The starting design is a nanobody that lies against a helical face of thiosulfate sulfurtransferase from Enterobacterales. All structures and outcomes here are computed from models of the interface, and none is measured.

Target sequence: MVRKALLAASLLFSSLSVLAAEHWIDVRVPEQYQEAHVQGAVNIPLKQLEQRIGEVTQNKDDTLHLYCNSGNQSGKAEKLLQQMGYQHAVNEGGLKDVEKTQTLVRQ

Starting nanobody: QLQLVESGGGLVQAGGSLRLSCTASGSTDLMGWFRQGPGKEREFVAYIFWDDGDTYYADSVKGRFTISRDNAKNTLYLQMNSLKSEDTAVYYCAALVKRSGLWQFVWGKGTRVTVSS

Here is the predicted structure of the unmutated complex.
């Protein structure tokens, strides 16, 4: 089924890259997110991850790029998400680390 | 290899309190409690990160349950107050290990809590 990538969903997969989606998640408090964040990132504070990750994706094969200010809280997020089955959850470090490769949106 | 031994389960009246314990055979970064009620799937109760003591709770237990740890004894606790019949479940201790490059829980065998009305 792999491939059919099925999924059926060829309409759901609108690109030649038919694999799992990628998501950027900012695990900081909303005020920090509003000041500056990775373009397209969703804000889910660390203490809310267990209950809210399903809002971002229910597909455990998706890649989750996690960041915070320094990488400490996003390291905790990686641990929590991986044990929930999100095998491709990755701690990307702090905002200073991710801005080296990602476009930030600032207020 | 990391082994978890729970204790403290039992029969308690609604409104009562109970304290669960879980001793780990080695160190870990994260421990927690899950529970499985009759006919239900296992659900998250609380986590504690071992180094700094950060805690996280399921909404259904906030204000009634307190997770804590004793670093010297590698022991995790769950203080359960204001117990309700809905809290009846087998409670499982969990500890985080890294296995095949991924963070996963190791589970205890569970301790049964029955809340009578």
């Amino acid at each position: 089924m792999v491939r059919k990538a099925l999924l059926a969903a060829s309409l759901l997969f609108s690109s030649l890259s038919v694999l799992a989606a990628e998501h950027w998640i900012d695990v900081r408090v909303p005020e920090q997110y509003q000041e500056a964040h990775v373009q397209g990132a969703v804000n889910i504070p660390l203490k809310q991850l267990e209950q809210r990750i399903g809002e971002v994706t229910q597909n455990k094969d998706d890649t989750l790029h996690l960041y915070c200010n320094s990488g400490n809280q996003s390291g905790k997020a990686e641990k929590l998400l991986q044990q929930m089955g999100y095998q491709h959850a990755v701690n990307e470090g702090g905002l200073k680390d991710v801005e080296k490769t990602q476009t930030l949106v600032r207020q | 290899q990391l082994q978890l031994v729970e204790s403290g389960g039992g029969l308690v009246q609604a409104g009562g309190s109970l304290r669960l314990s879980c001793t780990a055979s080695g160190s870990t970064d994260l421990m927690g409690w899950f529970r499985q009620g009759p006919g239900k799937e296992r659900e998250f109760v609380a986590y504690i990160f071992w180094d700094d003591g950060d805690t996280y709770y399921a909404d259904s237990v906030k204000g009634r349950f307190t997770i804590s740890r004793d670093n010297a004894k590698n022991t995790l606790y769950l203080q359960m107050n204001s117990l309700k019949s809905e809290d009846t479940a087998v409670y499982y201790c969990a500890a985080l290990v890294k296995r095949s490059g991924l963070w996963q829980f190791v589970w205890g065998k569970g301790t049964r809590v029955t809340v009578s009305s």

Numbering runs sequentially along each chain and follows no antibody scheme. In the middle of the interface, binder Tyr47 and Phe49 cover target Leu80. On one side, binder Tyr56 rests against target Leu46 and Lys47; on the other, binder Leu96, Trp103 and Phe105 line the stretch of target helix from Lys79 to Gln83. Salt bridges link binder Asp29 to target Lys79, and binder Asp52 and Asp54 to target Lys76.

## Mutant 1: Y56F

With Y56F, predicted affinity increases. The ring still lies against target Leu46 and Lys47, and binder Asp54 gains a salt bridge to that lysine. Shedding the hydroxyl may suit these aliphatic surroundings. This mutant becomes the incumbent, the design on which further changes are made.

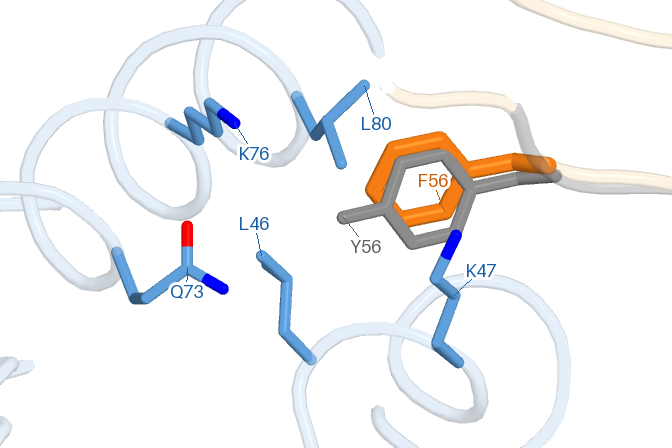
Y56F beside target Leu46, Lys47 and Leu80, with the old side chain gray, the new one orange and target residues blue. These views use one predicted model apiece and draw its polar contacts as dashes; the description keeps to bonds found in a majority of the models.

## Mutant 2: F56Y and F105Y

Combining F56Y with F105Y is strongly disfavored by the calculation. Both rings keep their partners, but target Lys47 loses its salt bridge to binder Asp54 and its hydrogen bond to the backbone of binder Thr55. The restored hydroxyl at 56 plausibly accounts for part of the loss.

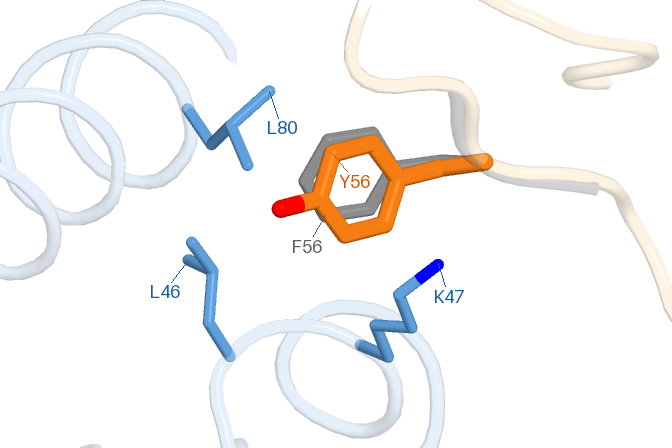
F56Y with target Leu46, Lys47 and Leu80.

## Mutant 3: Q104I and F105Y

The Q104I, F105Y pair scores far below the incumbent. Binder residue 104 still only grazes target Gln83, and the ring at 105 still leans on it, so the contacts offer no explanation. F105Y, shared with the previous mutant, is a suspect, though neither isolates it.

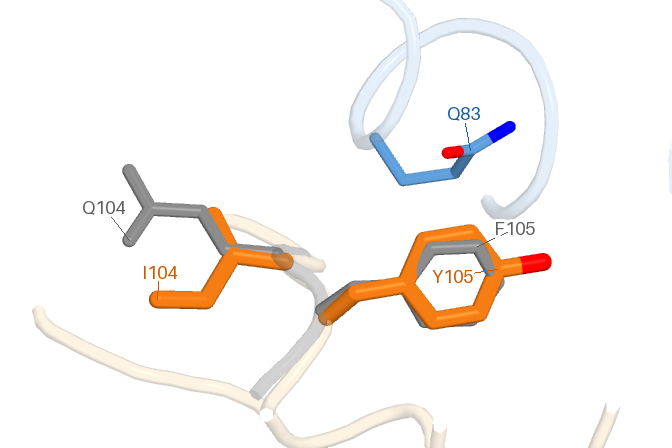
Q104I and F105Y near target Gln83.

## Mutant 4: Y47M and F105R

Together, Y47M and F105R are predicted to be helpful, and both are carried forward. Binder Met47 gives up the tyrosine's hydrogen bonds to target Glu50 and Gln83 and nestles against target Leu80, Gln83 and Met84, while binder Arg105 stays on Gln83. Binder Leu30 now reaches target Lys79, Leu80 and Gln83, although binder Trp103 loses its backbone hydrogen bonds and binder Leu102 leaves target Gln87. A flexible methionine may let the center settle, but the credit belongs to the pair.

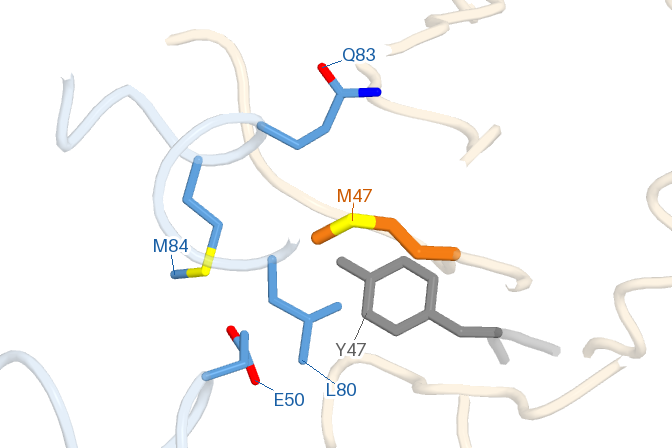
Y47M among target Glu50, Leu80, Gln83 and Met84.

## Mutant 5: D54Y

D54Y sharply decreases predicted affinity. The aspartate bridges target Lys47 and Lys76, whereas tyrosine merely rests on Lys76. The backbone hydrogen bond from binder Thr55 also goes, and binder Leu30 and Phe49 leave target Leu80. A negative charge between these lysines appears to steady the wider interface.

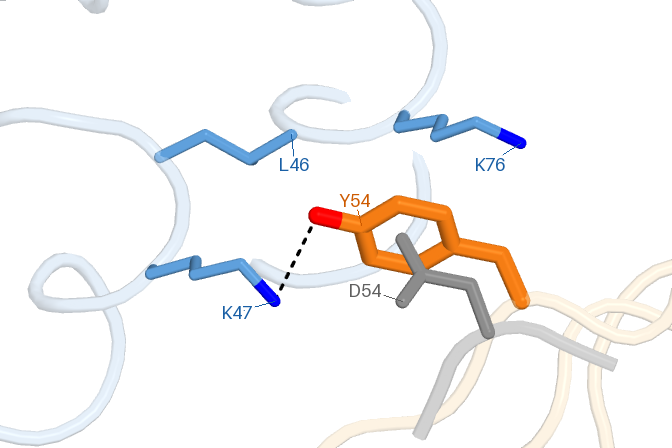
D54Y with target Leu46, Lys47 and Lys76.

## Mutant 6: R105S

R105S is predicted to be harmless but no real gain, so the incumbent stands. Serine replaces the arginine's packing against target Gln83 with a hydrogen bond, perhaps offsetting the packing that binder Asp29 and Leu30 lose.

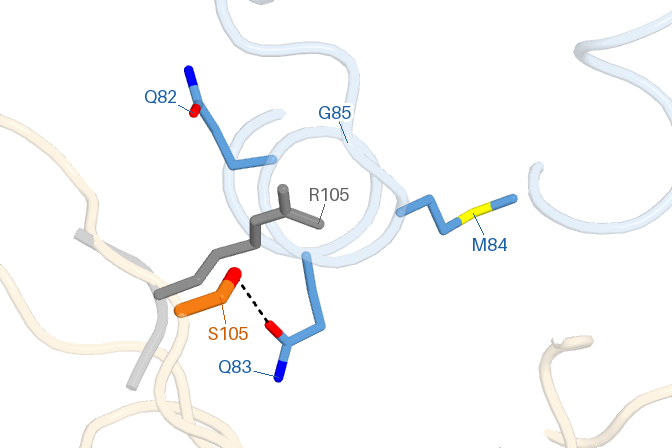
R105S beside target Gln82, Gln83 and Met84.

## Mutant 7: R105N

R105N scores about level with the incumbent and is not retained. Asparagine touches target Gln83 and hydrogen bonds to its backbone, while binder Leu30 and Phe49 slip off target Leu80. Position 105 apparently needs neither the length nor the charge of arginine.

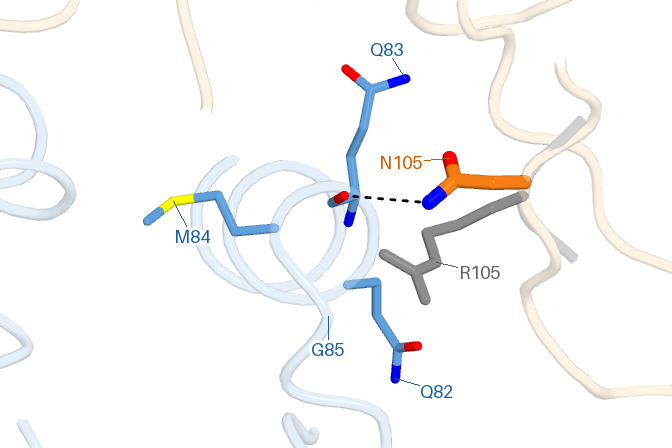
R105N beside target Gln82, Gln83 and Met84.

## Mutant 8: D29P and D52Y

The calculation heavily disfavors D29P with D52Y. The changes remove the carboxylates that pair with target Lys79 and Lys76, and the nanobody can no longer be placed reliably. Lost charge pairing is a plausible cause, as is proline's constraint on the backbone, but the two changes cannot be separated.

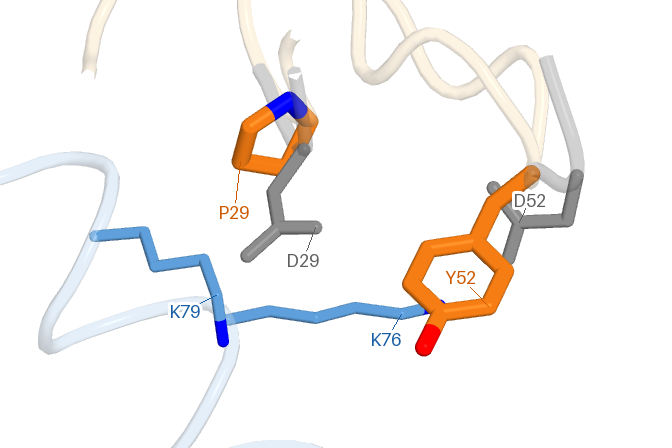
D29P and D52Y with target Lys76 and Lys79.

## Mutant 9: F56E

F56E is predicted to be very harmful. Glutamate forms a salt bridge with target Lys47 but forfeits the ring's packing against target Leu46, Lys47 and Leu80. Binder Leu30 and Phe49 lose that last leucine too. An ion pair seems a poor exchange for covering this hydrophobic patch.

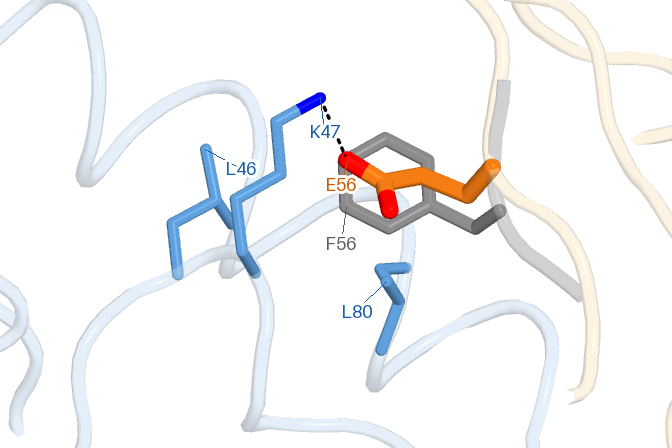
F56E with target Leu46, Lys47 and Leu80.

## Mutant 10: M47Q

M47Q leaves predicted affinity essentially unchanged, and methionine stays. Glutamine keeps contact with target Leu80 and Gln83, loses target Met84, and hydrogen bonds to target Glu50 and Gln83. This site borders both polar and nonpolar surface, which may be why either flexible side chain serves.

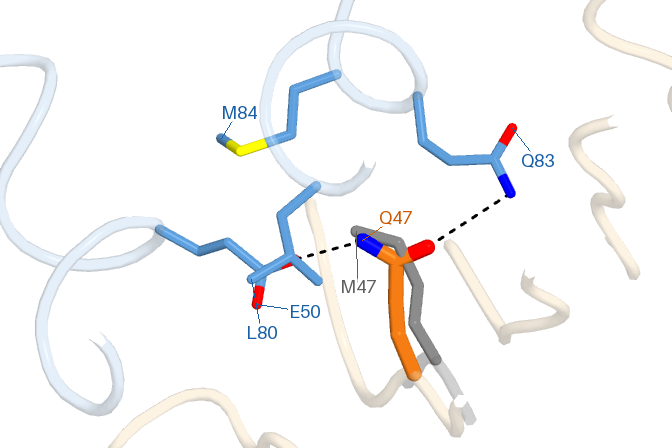
M47Q among target Glu50, Leu80, Gln83 and Met84.

## Mutant 11: F56I and W103L

With F56I and W103L, predicted affinity decreases. Of the phenylalanine's target partners, isoleucine retains only Leu46; of the tryptophan's, leucine keeps Gln82 and loses Glu78 and Lys79. Binder Lys98 gains polar contacts with target Glu78 and Gln82, apparently too little to replace the broad aromatic surfaces.

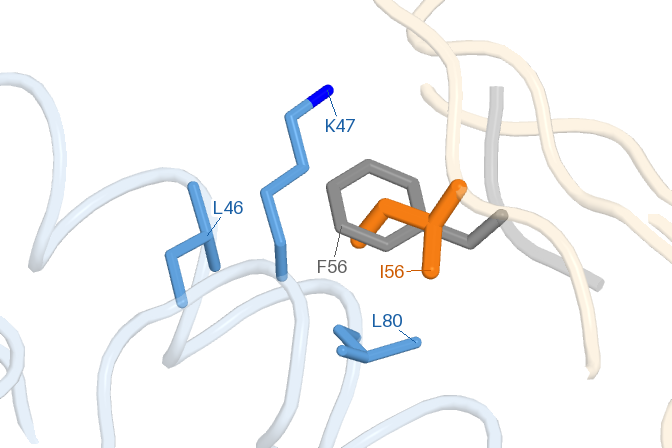
F56I with target Leu46, Lys47 and Leu80.

## Mutant 12: D29S and L30F

D29S plus L30F scores far below the incumbent. Serine loses the salt bridge to target Lys79 and finds no lasting partner. Phenylalanine touches that lysine but misses target Leu80 and Gln83. Binder Phe49 and Phe56 also leave Leu80 as binder Phe44 meets it, suggesting a shifted interface.

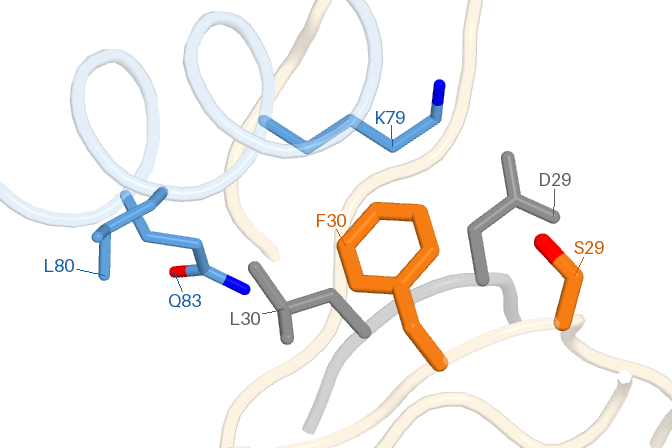
D29S and L30F near target Lys79, Leu80 and Gln83.

## Mutant 13: T55M and F56S

Pairing T55M with F56S brings a large drop in predicted affinity. Binder residue 55 loses its backbone hydrogen bond to target Lys47, and serine at 56 makes no consistent contact. It is probably too small and polar to cover target Leu46 and Leu80, though T55M may share the blame.

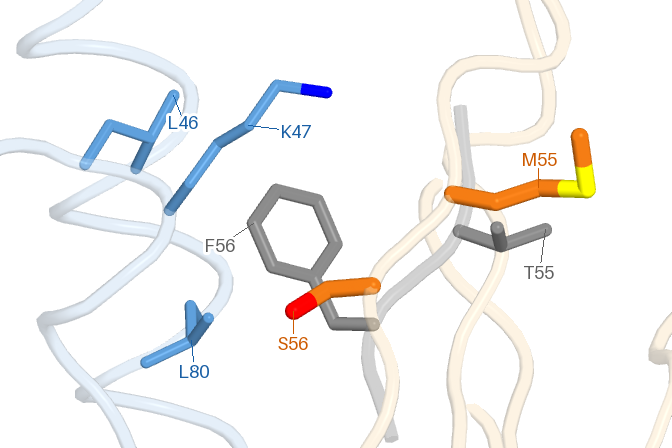
T55M and F56S with target Leu46, Lys47 and Leu80.

## Mutant 14: L30I and F56Y

L30I with F56Y is strongly disfavored by the calculation. Isoleucine holds target Gln83 but loses Lys79 and Leu80, while tyrosine keeps the phenylalanine's partners. Branching near the backbone may fit poorly at 30, and the first mutant suggests that the hydroxyl at 56 has its own cost.

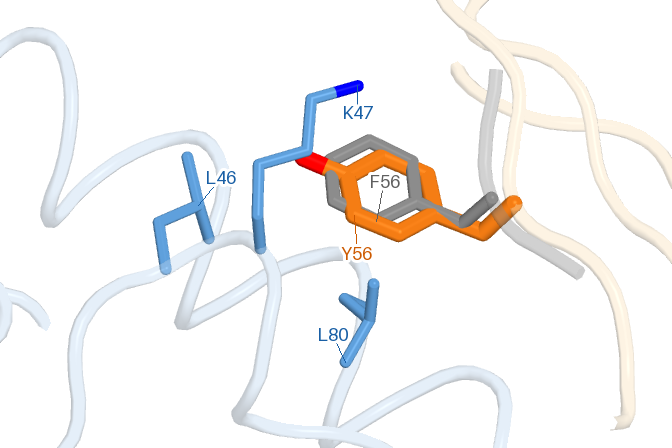
F56Y against target Leu46, Lys47 and Leu80.

## Mutant 15: W103K

W103K is predicted to be harmful. Lysine turns the hydrogen bond with target Glu78 into a salt bridge and still lies along target Lys79 and Gln82, while binder Leu30 loses target Gln83. A slender chain presumably covers this surface less well than an indole.

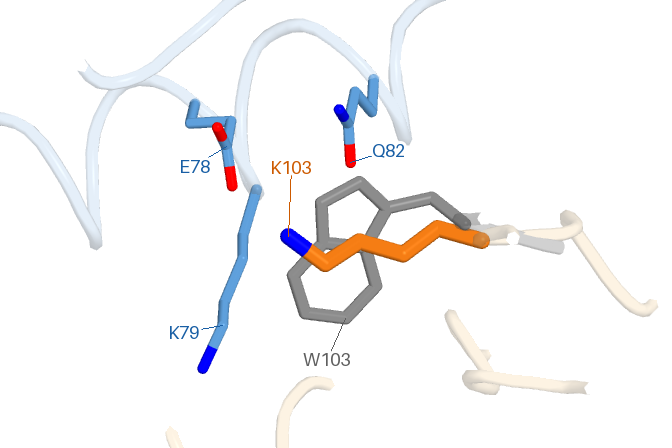
W103K with target Glu78, Lys79 and Gln82.

## Mutant 16: F49M and R99V

The mutant carrying F49M and R99V scores above the incumbent and replaces it. Methionine meets the same target residues as the ring, Lys76, Lys79 and Leu80, and binder residue 99 has no persistent contact before or after. The contacts do not explain the gain, and either change could be responsible.

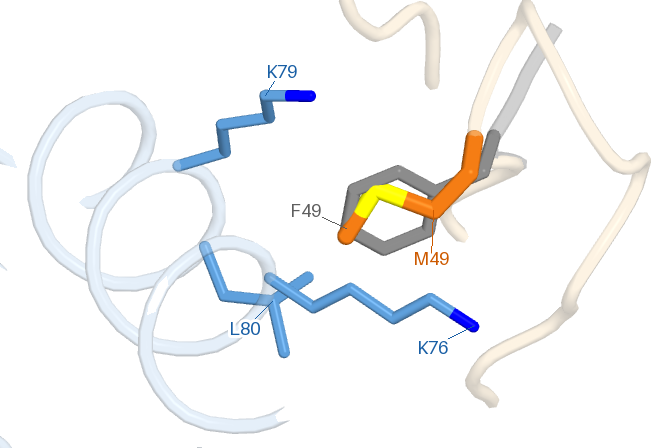
F49M with target Lys76, Lys79 and Leu80.

## Mutant 17: D52E and R105S

Predicted affinity decreases steeply with D52E and R105S. No dependable placement emerges, so the fate of the old contacts with target Lys76 and Gln83 is unknown. Because R105S is harmless in an earlier background, suspicion falls on D52E, whose extra methylene may misplace the carboxylate.

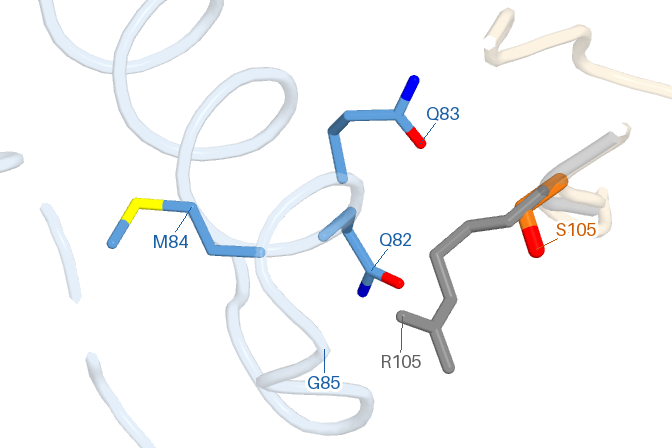
R105S near target Gln82, Gln83 and Met84, with the mutant laid onto the earlier design's pose.

## The final design and what the target wants

The best design is mutant 16, which carries Y47M, F49M, Y56F, R99V and F105R. Its predicted affinity is far above that of the start, and its interface is modeled with confidence.

Final nanobody: QLQLVESGGGLVQAGGSLRLSCTASGSTDLMGWFRQGPGKEREFVAMIMWDDGDTFYADSVKGRFTISRDNAKNTLYLQMNSLKSEDTAVYYCAALVKVSGLWQRVWGKGTRVTVSS

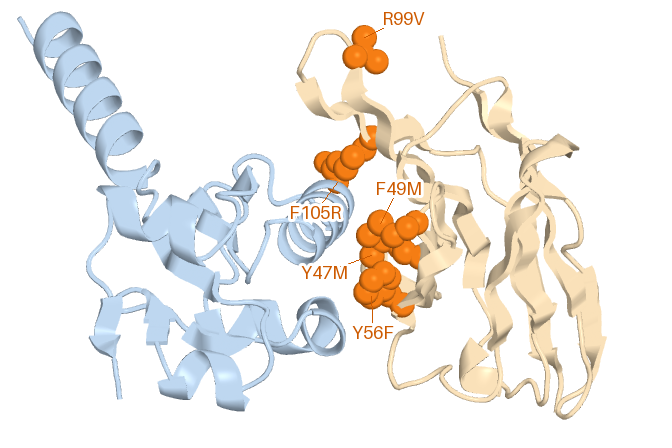
The final complex, with the target pale blue, the binder pale orange and side chains that differ from the start as orange spheres.

The predictions favor a nonpolar cluster around target Leu80, supplied by binder Leu30, Met47, Met49 and Phe56. At 56, which also covers target Leu46 and Lys47, phenylalanine is preferred to tyrosine or glutamate, and paired changes that shrink it fare poorly. Binder position 47 accepts methionine or glutamine, and 105 accepts arginine, serine or asparagine.

Around that center, they favor acidic side chains facing target Lys47 and Lys76: most clearly binder Asp54, and probably Asp52. Tryptophan is favored at binder 103, across target Glu78, Lys79 and Gln82. Binder Asp29 and Leu30 look worth keeping, though the evidence comes only from paired changes. The calculations argue against removing the aspartates, uncovering target Leu80, or trading the rings at binder 56 and 103 for a new salt bridge.